Designing a minibinder against DhaS

A lone tyrosine sits among acidic residues at one edge of a mostly helical site on DhaS, the dihydroxyacetone kinase transcriptional activator from Bacillota. Every structure and binding outcome here is computed, and none comes from an experiment.

Target sequence: MSNRTKLQLEDAFKELLLEKTFHKITIKDLTDKCHISRMAFYYHFQDLYDLTEWILIEDARKALNEKKDYAHWKEGLSNIFEAVYINKPFILNVYHDISRDKIEKILFKLVHELIESVVEERSKDFLILNQQKDFIAHFYKYGFVGVMLDWIDSGMDEDYQMILDDLEMTVLGTIDLSIQNFTNKKK

Starting minibinder, 67 residues: MSRWSRRRDRDRRRSRGGSGRGRRRRRRRLLALLAAIAASIAQKNPEHASPRNIRVVPNLMRSLASS

This is the structural model for those sequences.
Amino acid sequence: MSNRTKLQLEDAFKELLLEKTFHKITIKDLTDKCHISRMAFYYHFQDLYDLTEWILIEDARKALNEKKDYAHWKEGLSNIFEAVYINKPFILNVYHDISRDKIEKILFKLVHELIESVVEERSKDFLILNQQKDFIAHFYKYGFVGVMLDWIDSGMDEDYQMILDDLEMTVLGTIDLSIQNFTNKKK
Amino acid sequence: MSRWSRRRDRDRRRSRGGSGRGRRRRRRRLLALLAAIAASIAQKNPEHASPRNIRVVPNLMRSLASS
Repeated sequence: MSNRTKLQLEDAFKELLLEKTFHKITIKDLTDKCHISRMAFYYHFQDLYDLTEWILIEDARKALNEKKDYAHWKEGLSNIFEAVYINKPFILNVYHDISRDKIEKILFKLVHELIESVVEERSKDFLILNQQKDFIAHFYKYGFVGVMLDWIDSGMDEDYQMILDDLEMTVLGTIDLSIQNFTNKKK
Repeated sequence: MSRWSRRRDRDRRRSRGGSGRGRRRRRRRLLALLAAIAASIAQKNPEHASPRNIRVVPNLMRSLASS
């Protein structure tokens, strides 16, 4: 899958937004600026909303994955919880109009790299298959996102810092044990 | 009973499609939610926001919020 065309579309979209509002941007504007066909656009994105979603997720992922301390997934999760909490009135107003599955997919995309980085760091001195690392990251991603969704669905009444602490205690040592179990099984 | 069990049953019925106008409204609301989250995350790490994003994201959020 070509990432180059997506990056060209991102640059064109952001440049157009300096000139006009979102509602005035067309797919033709984008394809003309990128010198690609409409079919090439639709190969990557269903429409302008799909492109916009991808751009926003990529920007958030870049901001979340700053390596100030290479082992601090908790800071990244805290940033996501805080971003949701700061926007509580808006999010609770629209949450039930948006399917849980669509919000779940967004949170998966924000959380995935944070957990993948932890698994990579903790497994760097072990002989473990990439597929096994992917499974560990996938397993914990479901747990974190499920807990976040339940917190949103309940109205964000619980202190999310306590939720973060409970997630940390649940994860503490268990990723390491999972890596060891896969490594010891290779015989 | 814990908070884990009392809320989940309500969400199963919300995955249905709607009319075309309703689908576009829900998509705009999803983008607005995502834009709000992304902007708040970027504010925590401003040195990683591109100079172009500093100008672009507020315009996008205003557009999405007005719809």

The binder lays its second helix along the target from Y49 to E82, while its third helix meets the target's K14, L17, L18 and F22. Changes always refer to binder residues. Each mutant is made from the working design, the best so far, and compared with it.

1. Is the A35→E + E47→D mutant predicted to bind worse than the working design? Yes, far worse, and it has no reliable bound structure. A35 in helix 2 rests against the target's L56, so glutamate probably forces a larger, charged group onto a hydrophobic surface. The loop change keeps a negative charge at a position near the target's E66, and its share in the loss is unknown.

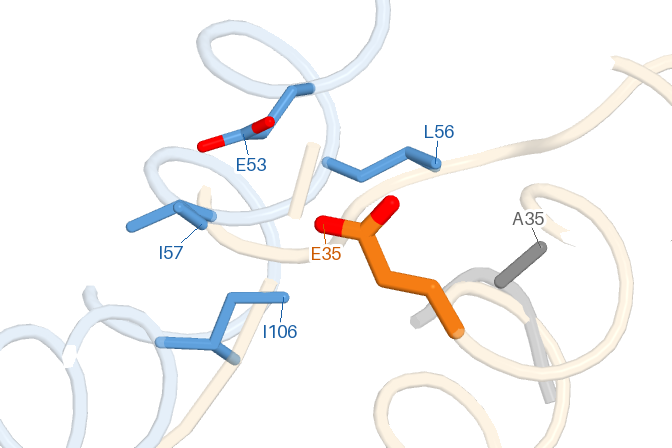
A35→E, laid onto the earlier pose, near the target's E53, L56, I57 and I106, with the old side chain gray, the new one orange and target residues blue. In every panel, a dashed line is a polar contact in that particular model; the discussion ignores those that don't recur across predictions.

2. How should R27→Y + L30→V + A35→M rank in predicted binding? Far below the working design, with no trustworthy placement. In helix 2, R27 pairs with the target's D47 and leans on Y49, while L30 lies against the target's I98, K102 and I106. Tyrosine gives up the charge, valine has less reach, and methionine may crowd the target's L56. Any of these could contribute.

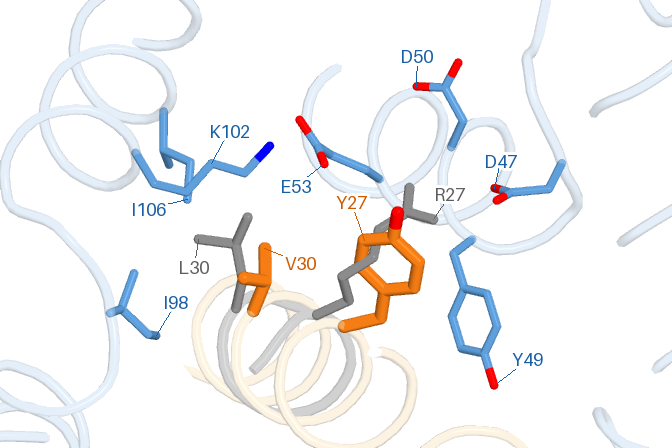
L30→V and R27→Y with the target's D47, Y49, I98, K102 and I106.

3. Does N53→D + N59→R help or hurt predicted binding? It helps, and this mutant becomes the working design. In helix 3, N53 hydrogen-bonds to the target's K14 and D59; aspartate makes a salt bridge to K14, despite the like charge of D59 nearby. N59 only grazes the target's L17, whereas the longer arginine hydrogen-bonds to its backbone. Both new bonds plausibly contribute, as may an added salt bridge from binder R52 to the target's E15.

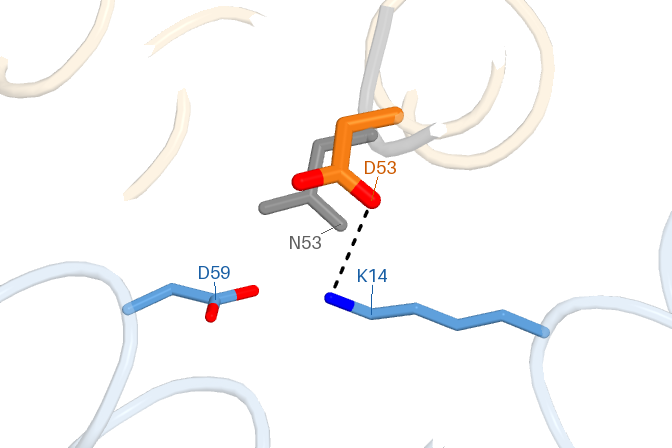
N53→D with the target's K14 and D59.

4. How does R24→V + L30→D + L33→K alter predicted recognition of the target? Recognition worsens sharply, and no dependable complex emerges. R24 hardly reaches the target's Y49, but the two helix 2 leucines cover its I91, I98 and I106. Burying charges among those side chains would cost favorable contacts with water, which is the likeliest explanation.

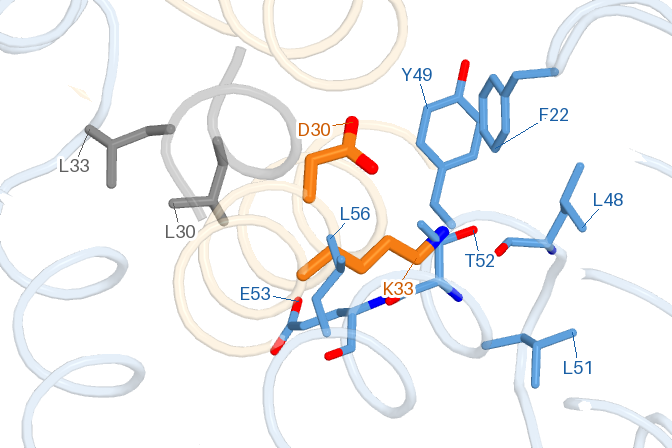
L33→K and L30→D, laid onto the earlier pose, with target residues including Y49, T52, E53 and L56.

5. Is L30→M + L60→F expected to weaken binding? Yes, it does worse than the working design. M30 keeps the leucine's partners, and F60 in helix 3 still meets the target's L17, F22, T52 and L56. Elsewhere, binder A36 loses its backbone hydrogen bond and packing with the target's N87. A bulkier ring may shift the fit, but the contacts do not say which change is responsible.

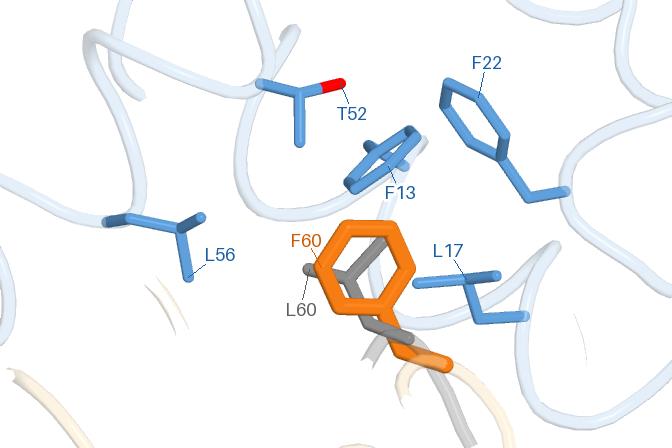
L60→F among the target's F13, L17, F22, T52 and L56.

6. Where does R10→V + R59→A + L60→M rank in modelled binding? Below the working design. Position 10 in helix 1 has no lasting contact either way. A59 cannot make arginine's hydrogen bond to the target's L17 backbone, and M60 keeps the target's T52 and L56 but lets go of L17 and F22. Together these probably loosen helix 3.

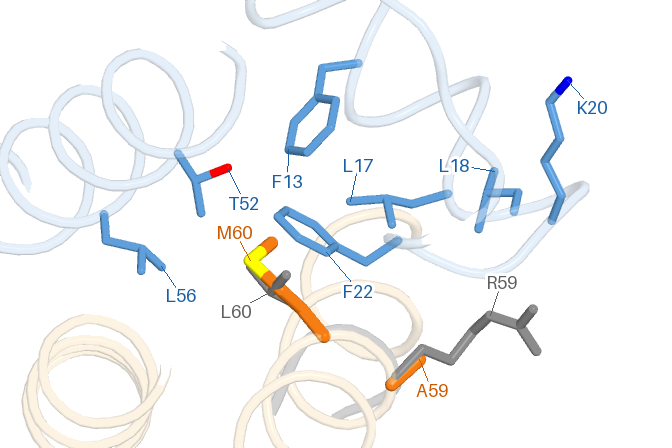
L60→M and R59→A near the target's L17, L18, F22, T52 and L56.

7. Does R10→A + L33→F + S63→R help or hurt in the prediction? It hurts. Position 10 again stays clear, and F33 adds the target's I103 to the existing contact with I91. In helix 3, R63 lies against the target's T21 but lacks serine's backbone hydrogen bond to H23, and binder A36 loses its bond to the target's N87. The extra hydrophobic contact may not make up for those bonds.

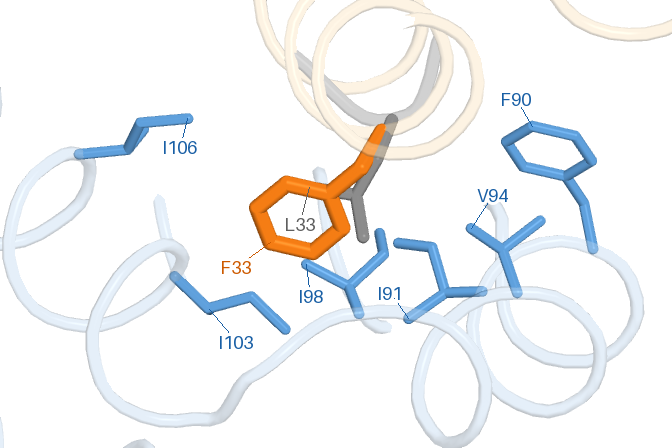
L33→F beside the target's F90, I91, V94, I98 and I103.

8. What does R27→M + A38→I + R52→H do to computed recognition? It becomes much worse, leaving the binding position uncertain. R52 in helix 3 forms salt bridges with the target's D11 and E15, which a shorter, mostly neutral histidine is unlikely to keep. Methionine cannot pair with the target's D47, and isoleucine may be too bulky where A38 just brushes the target's L56 and A60. These effects cannot be separated.

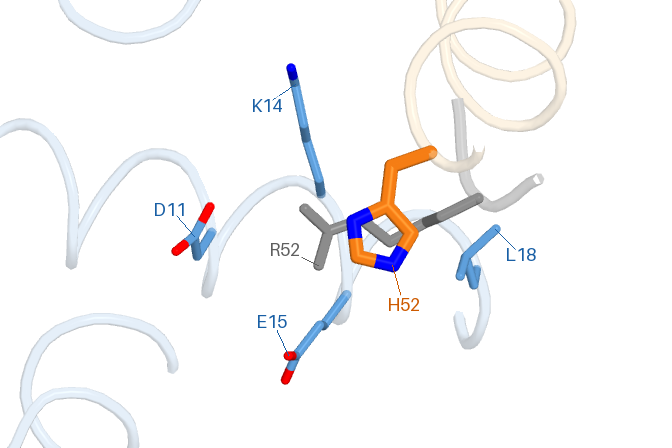
R52→H with the target's D11, K14, E15 and L18.

9. Is R26→K + N45→R predicted to bind worse? No, about equally, so the working design stays. Lysine at 26 in helix 2 makes lighter contact with the target's D97. In the loop, N45 hydrogen-bonds to the target's A63 backbone, while R45 instead forms a salt bridge with E66 and comes close to the positive K67. The gains and costs may cancel.

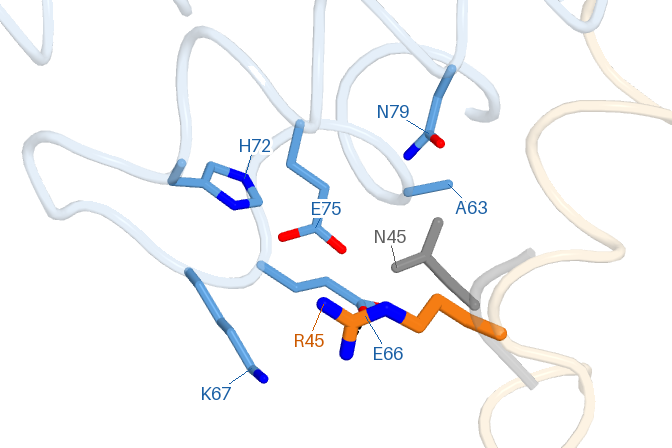
N45→R near the target's A63, E66 and K67.

10. How should L33→Q + E47→Q rank for predicted binding? Far below the working design, without a convincing bound arrangement. E47 in the loop has no steady partner at this stage, so suspicion falls on L33, which rests on the target's I91. Glutamine is uncharged, but its amide still needs hydrogen bonds that a hydrophobic patch cannot readily supply.

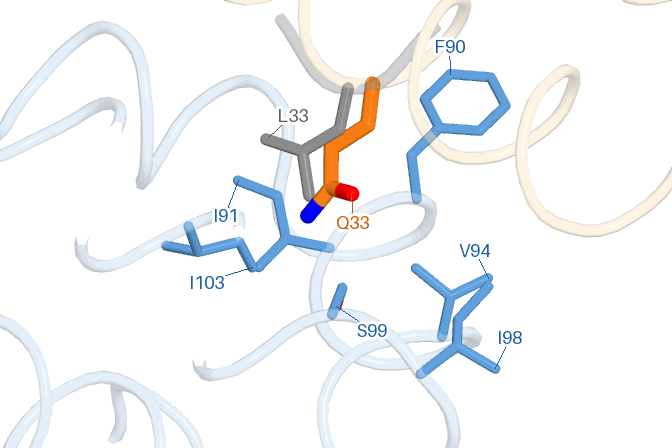
L33→Q with the target's F90, I91, V94, I98 and I103.

11. Does L30→F + A32→L + P58→L help or hurt modelled binding? It helps, and all three changes enter the working design. F30 keeps the target's I98, K102 and I106 and also reaches E53. L32 offers more surface than alanine to the target's F90, and neighboring binder L33 gains F90 and I98. L58 makes no steady contact, though removing proline may stabilize helix 3. Fuller packing and a better helix are both plausible causes.

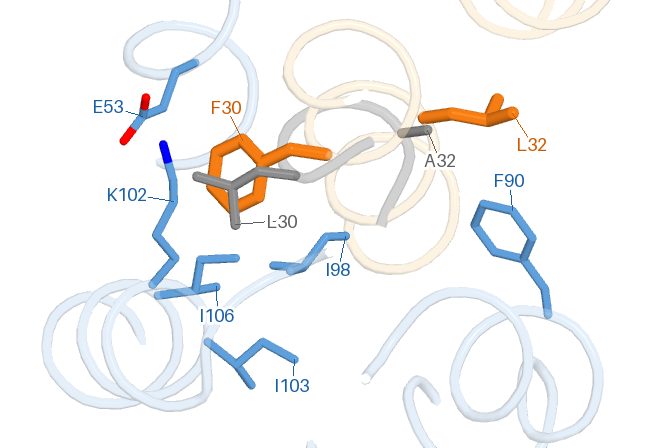
L30→F and A32→L with the target's E53, F90, I98, K102 and I106.

12. How does M1→L + R27→E affect predicted recognition? It is essentially unchanged, and the working design stands. Position 1 loses a contact with the target's Q131. E27 still leans on the target's Y49 but now faces D47 with a like charge. That salt bridge therefore looks dispensable, which points toward the accompanying changes in mutants 2 and 8.

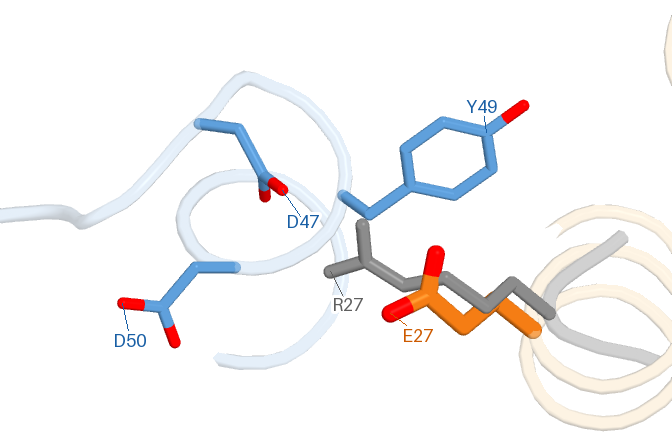
R27→E beside the target's D47, Y49 and D50.

13. Is R27→V + H48→E + D53→V expected to bind worse? Yes, much worse, with no reliable placement. H48 in the loop rests on the target's E66, which could repel a glutamate. V53 cannot form the salt bridge to the target's K14, and the short V27 may cover the target's Y49 poorly. Valine is also a weak helix former, so several costs may add up.

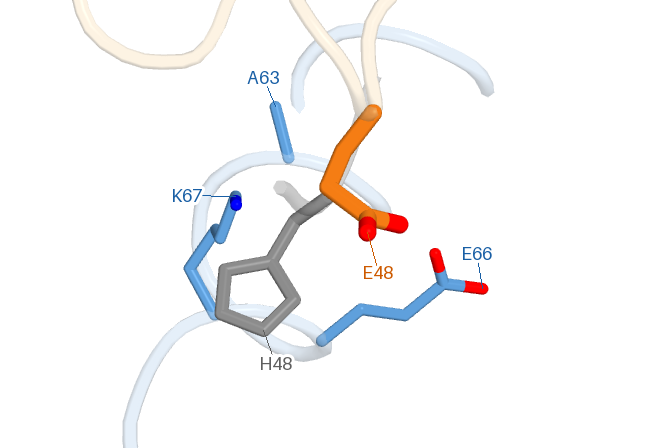
H48→E near the target's A63, E66 and K67.

14. Where does R12→N + R24→W + L32→P rank in computed binding? Far below the working design. N12 in helix 1 grazes the target's R100, W24 touches the target's Y49 as lightly as arginine does, and P32 still meets the target's F90. Binder R25 and S67 lose polar bonds, but the contacts hardly explain so large a drop. Proline lacks a backbone hydrogen-bond donor and probably disturbs helix 2.

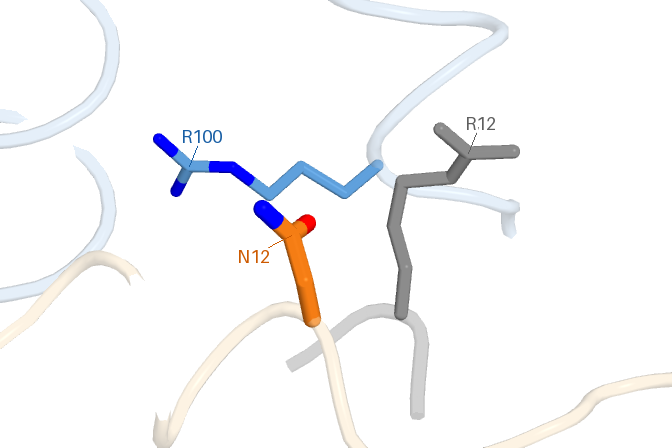
R12→N near the target's R100, with the old binder laid onto the new pose.

15. Does W4→N + R7→Y + R25→K help or hurt predicted binding? Neither, so the working design is kept. In helix 1, W4 loses the target's F135, H138 and Y142, and R7 loses salt bridges to the target's D101 and E104. K25 in helix 2 gives up the bridge to the target's D97. These peripheral contacts apparently add little.

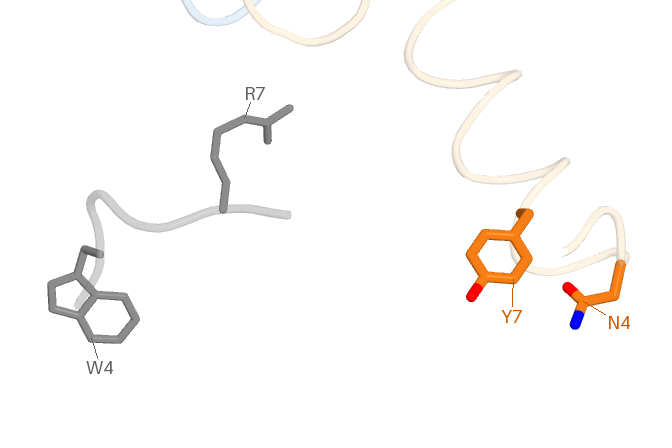
R7→Y and W4→N, with the old binder laid onto the new pose and no target residue close enough to draw.

16. How does M1→F + R7→S alter modelled recognition? It stays about the same, and neither change is kept. F1 has no lasting contact with the target's Q131, and S7 merely brushes the target's D101 in place of two salt bridges. Again, the binder's N-terminal region seems to matter little.

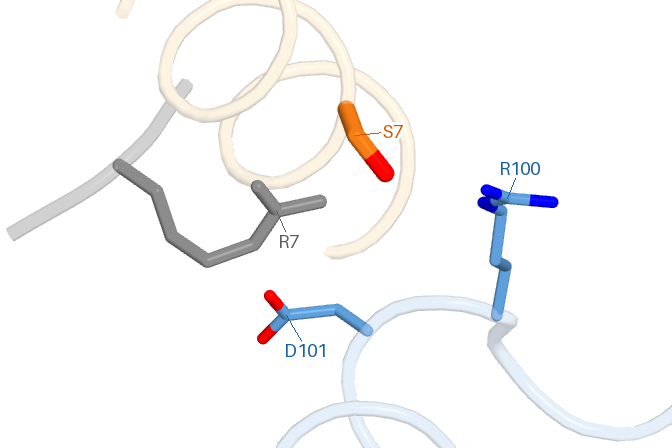
R7→S near the target's R100 and D101, with the old binder laid onto the new pose.

17. Is L34→S + I41→A + R52→H predicted to bind worse? Yes, far worse, and no credible complex forms in the model. In helix 2, L34 sits among the target's E53, L56, I57 and I106, and I41 covers the target's A63, L64 and A83. Shrinking both probably leaves cavities, while histidine at 52 is unlikely to keep the salt bridge to the target's D11.

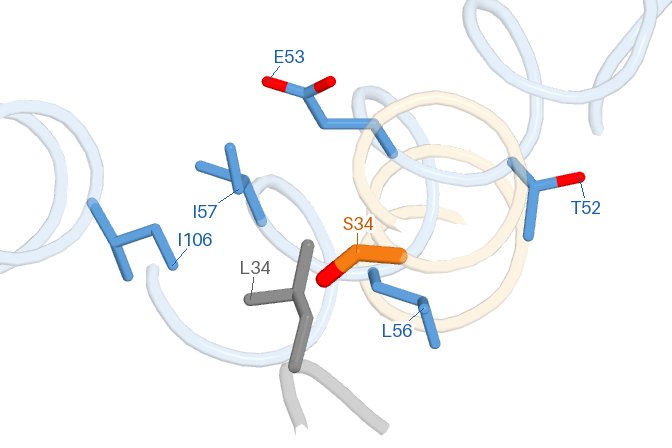
L34→S, laid onto the earlier pose, among the target's T52, E53, L56, I57 and I106.

18. How should R28→V + K44→F + A49→T rank in predicted binding? Above the working design, which it replaces. In helix 2, V28 settles against the target's Y49, which arginine only skims. F44 trades lysine's salt bridge with the target's E82 for packing across N79, E82, A83 and I86. T49 in the loop lightly touches the target's A63. Broader nonpolar contact is a likely reason, though no change is tested alone.

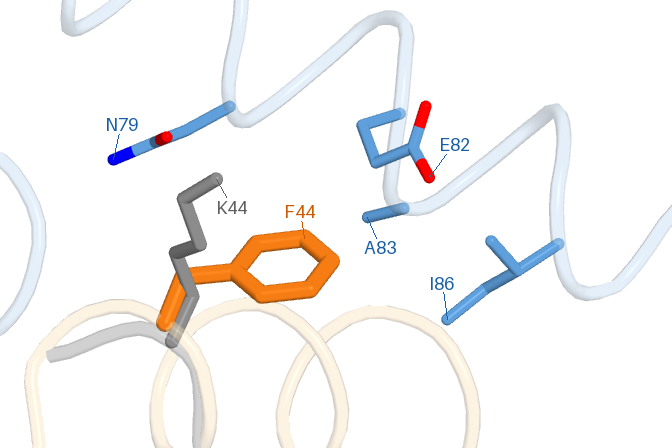
K44→F against the target's N79, E82, A83 and I86.

Mutant 18 is the best design overall. It combines the changes of mutants 3, 11 and 18, has a confidently modelled interface, and is predicted to bind far better than the start.

Final sequence: MSRWSRRRDRDRRRSRGGSGRGRRRRRVRFLLLLAAIAASIAQFNPEHTSPRDIRVVLRLMRSLASS

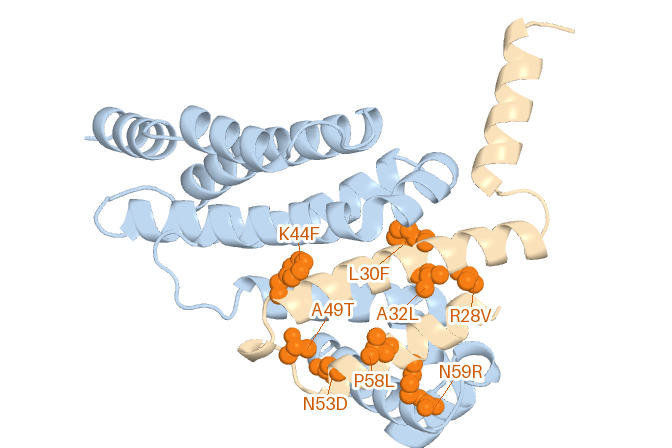
The final complex, with the target pale blue, the binder pale orange and side chains that differ from the start as orange spheres.

The predictions favor a long hydrophobic face on helix 2, although changes made in groups leave individual contributions uncertain. That face has phenylalanine at 30 against the target's I98 and I106, leucines at 31 to 34 spanning the target's Y49, L56, F90 and I91, and a small alanine at 35. Valine at 28, isoleucine at 41 and phenylalanine at 44 extend it. On helix 3 they favor leucine at 60 against the target's L17 and F22, with R52 and D53 matching the target's D11 and K14, and R59 and S63 bonding to its backbone. Helix 1 contacts and the salt bridges from positions 25 and 27 appear expendable. The predictions argue against polar or charged groups at 30, 33 and 34, bulk at 35, a shrunken side chain at 41, an acid at 48 and proline within helix 2.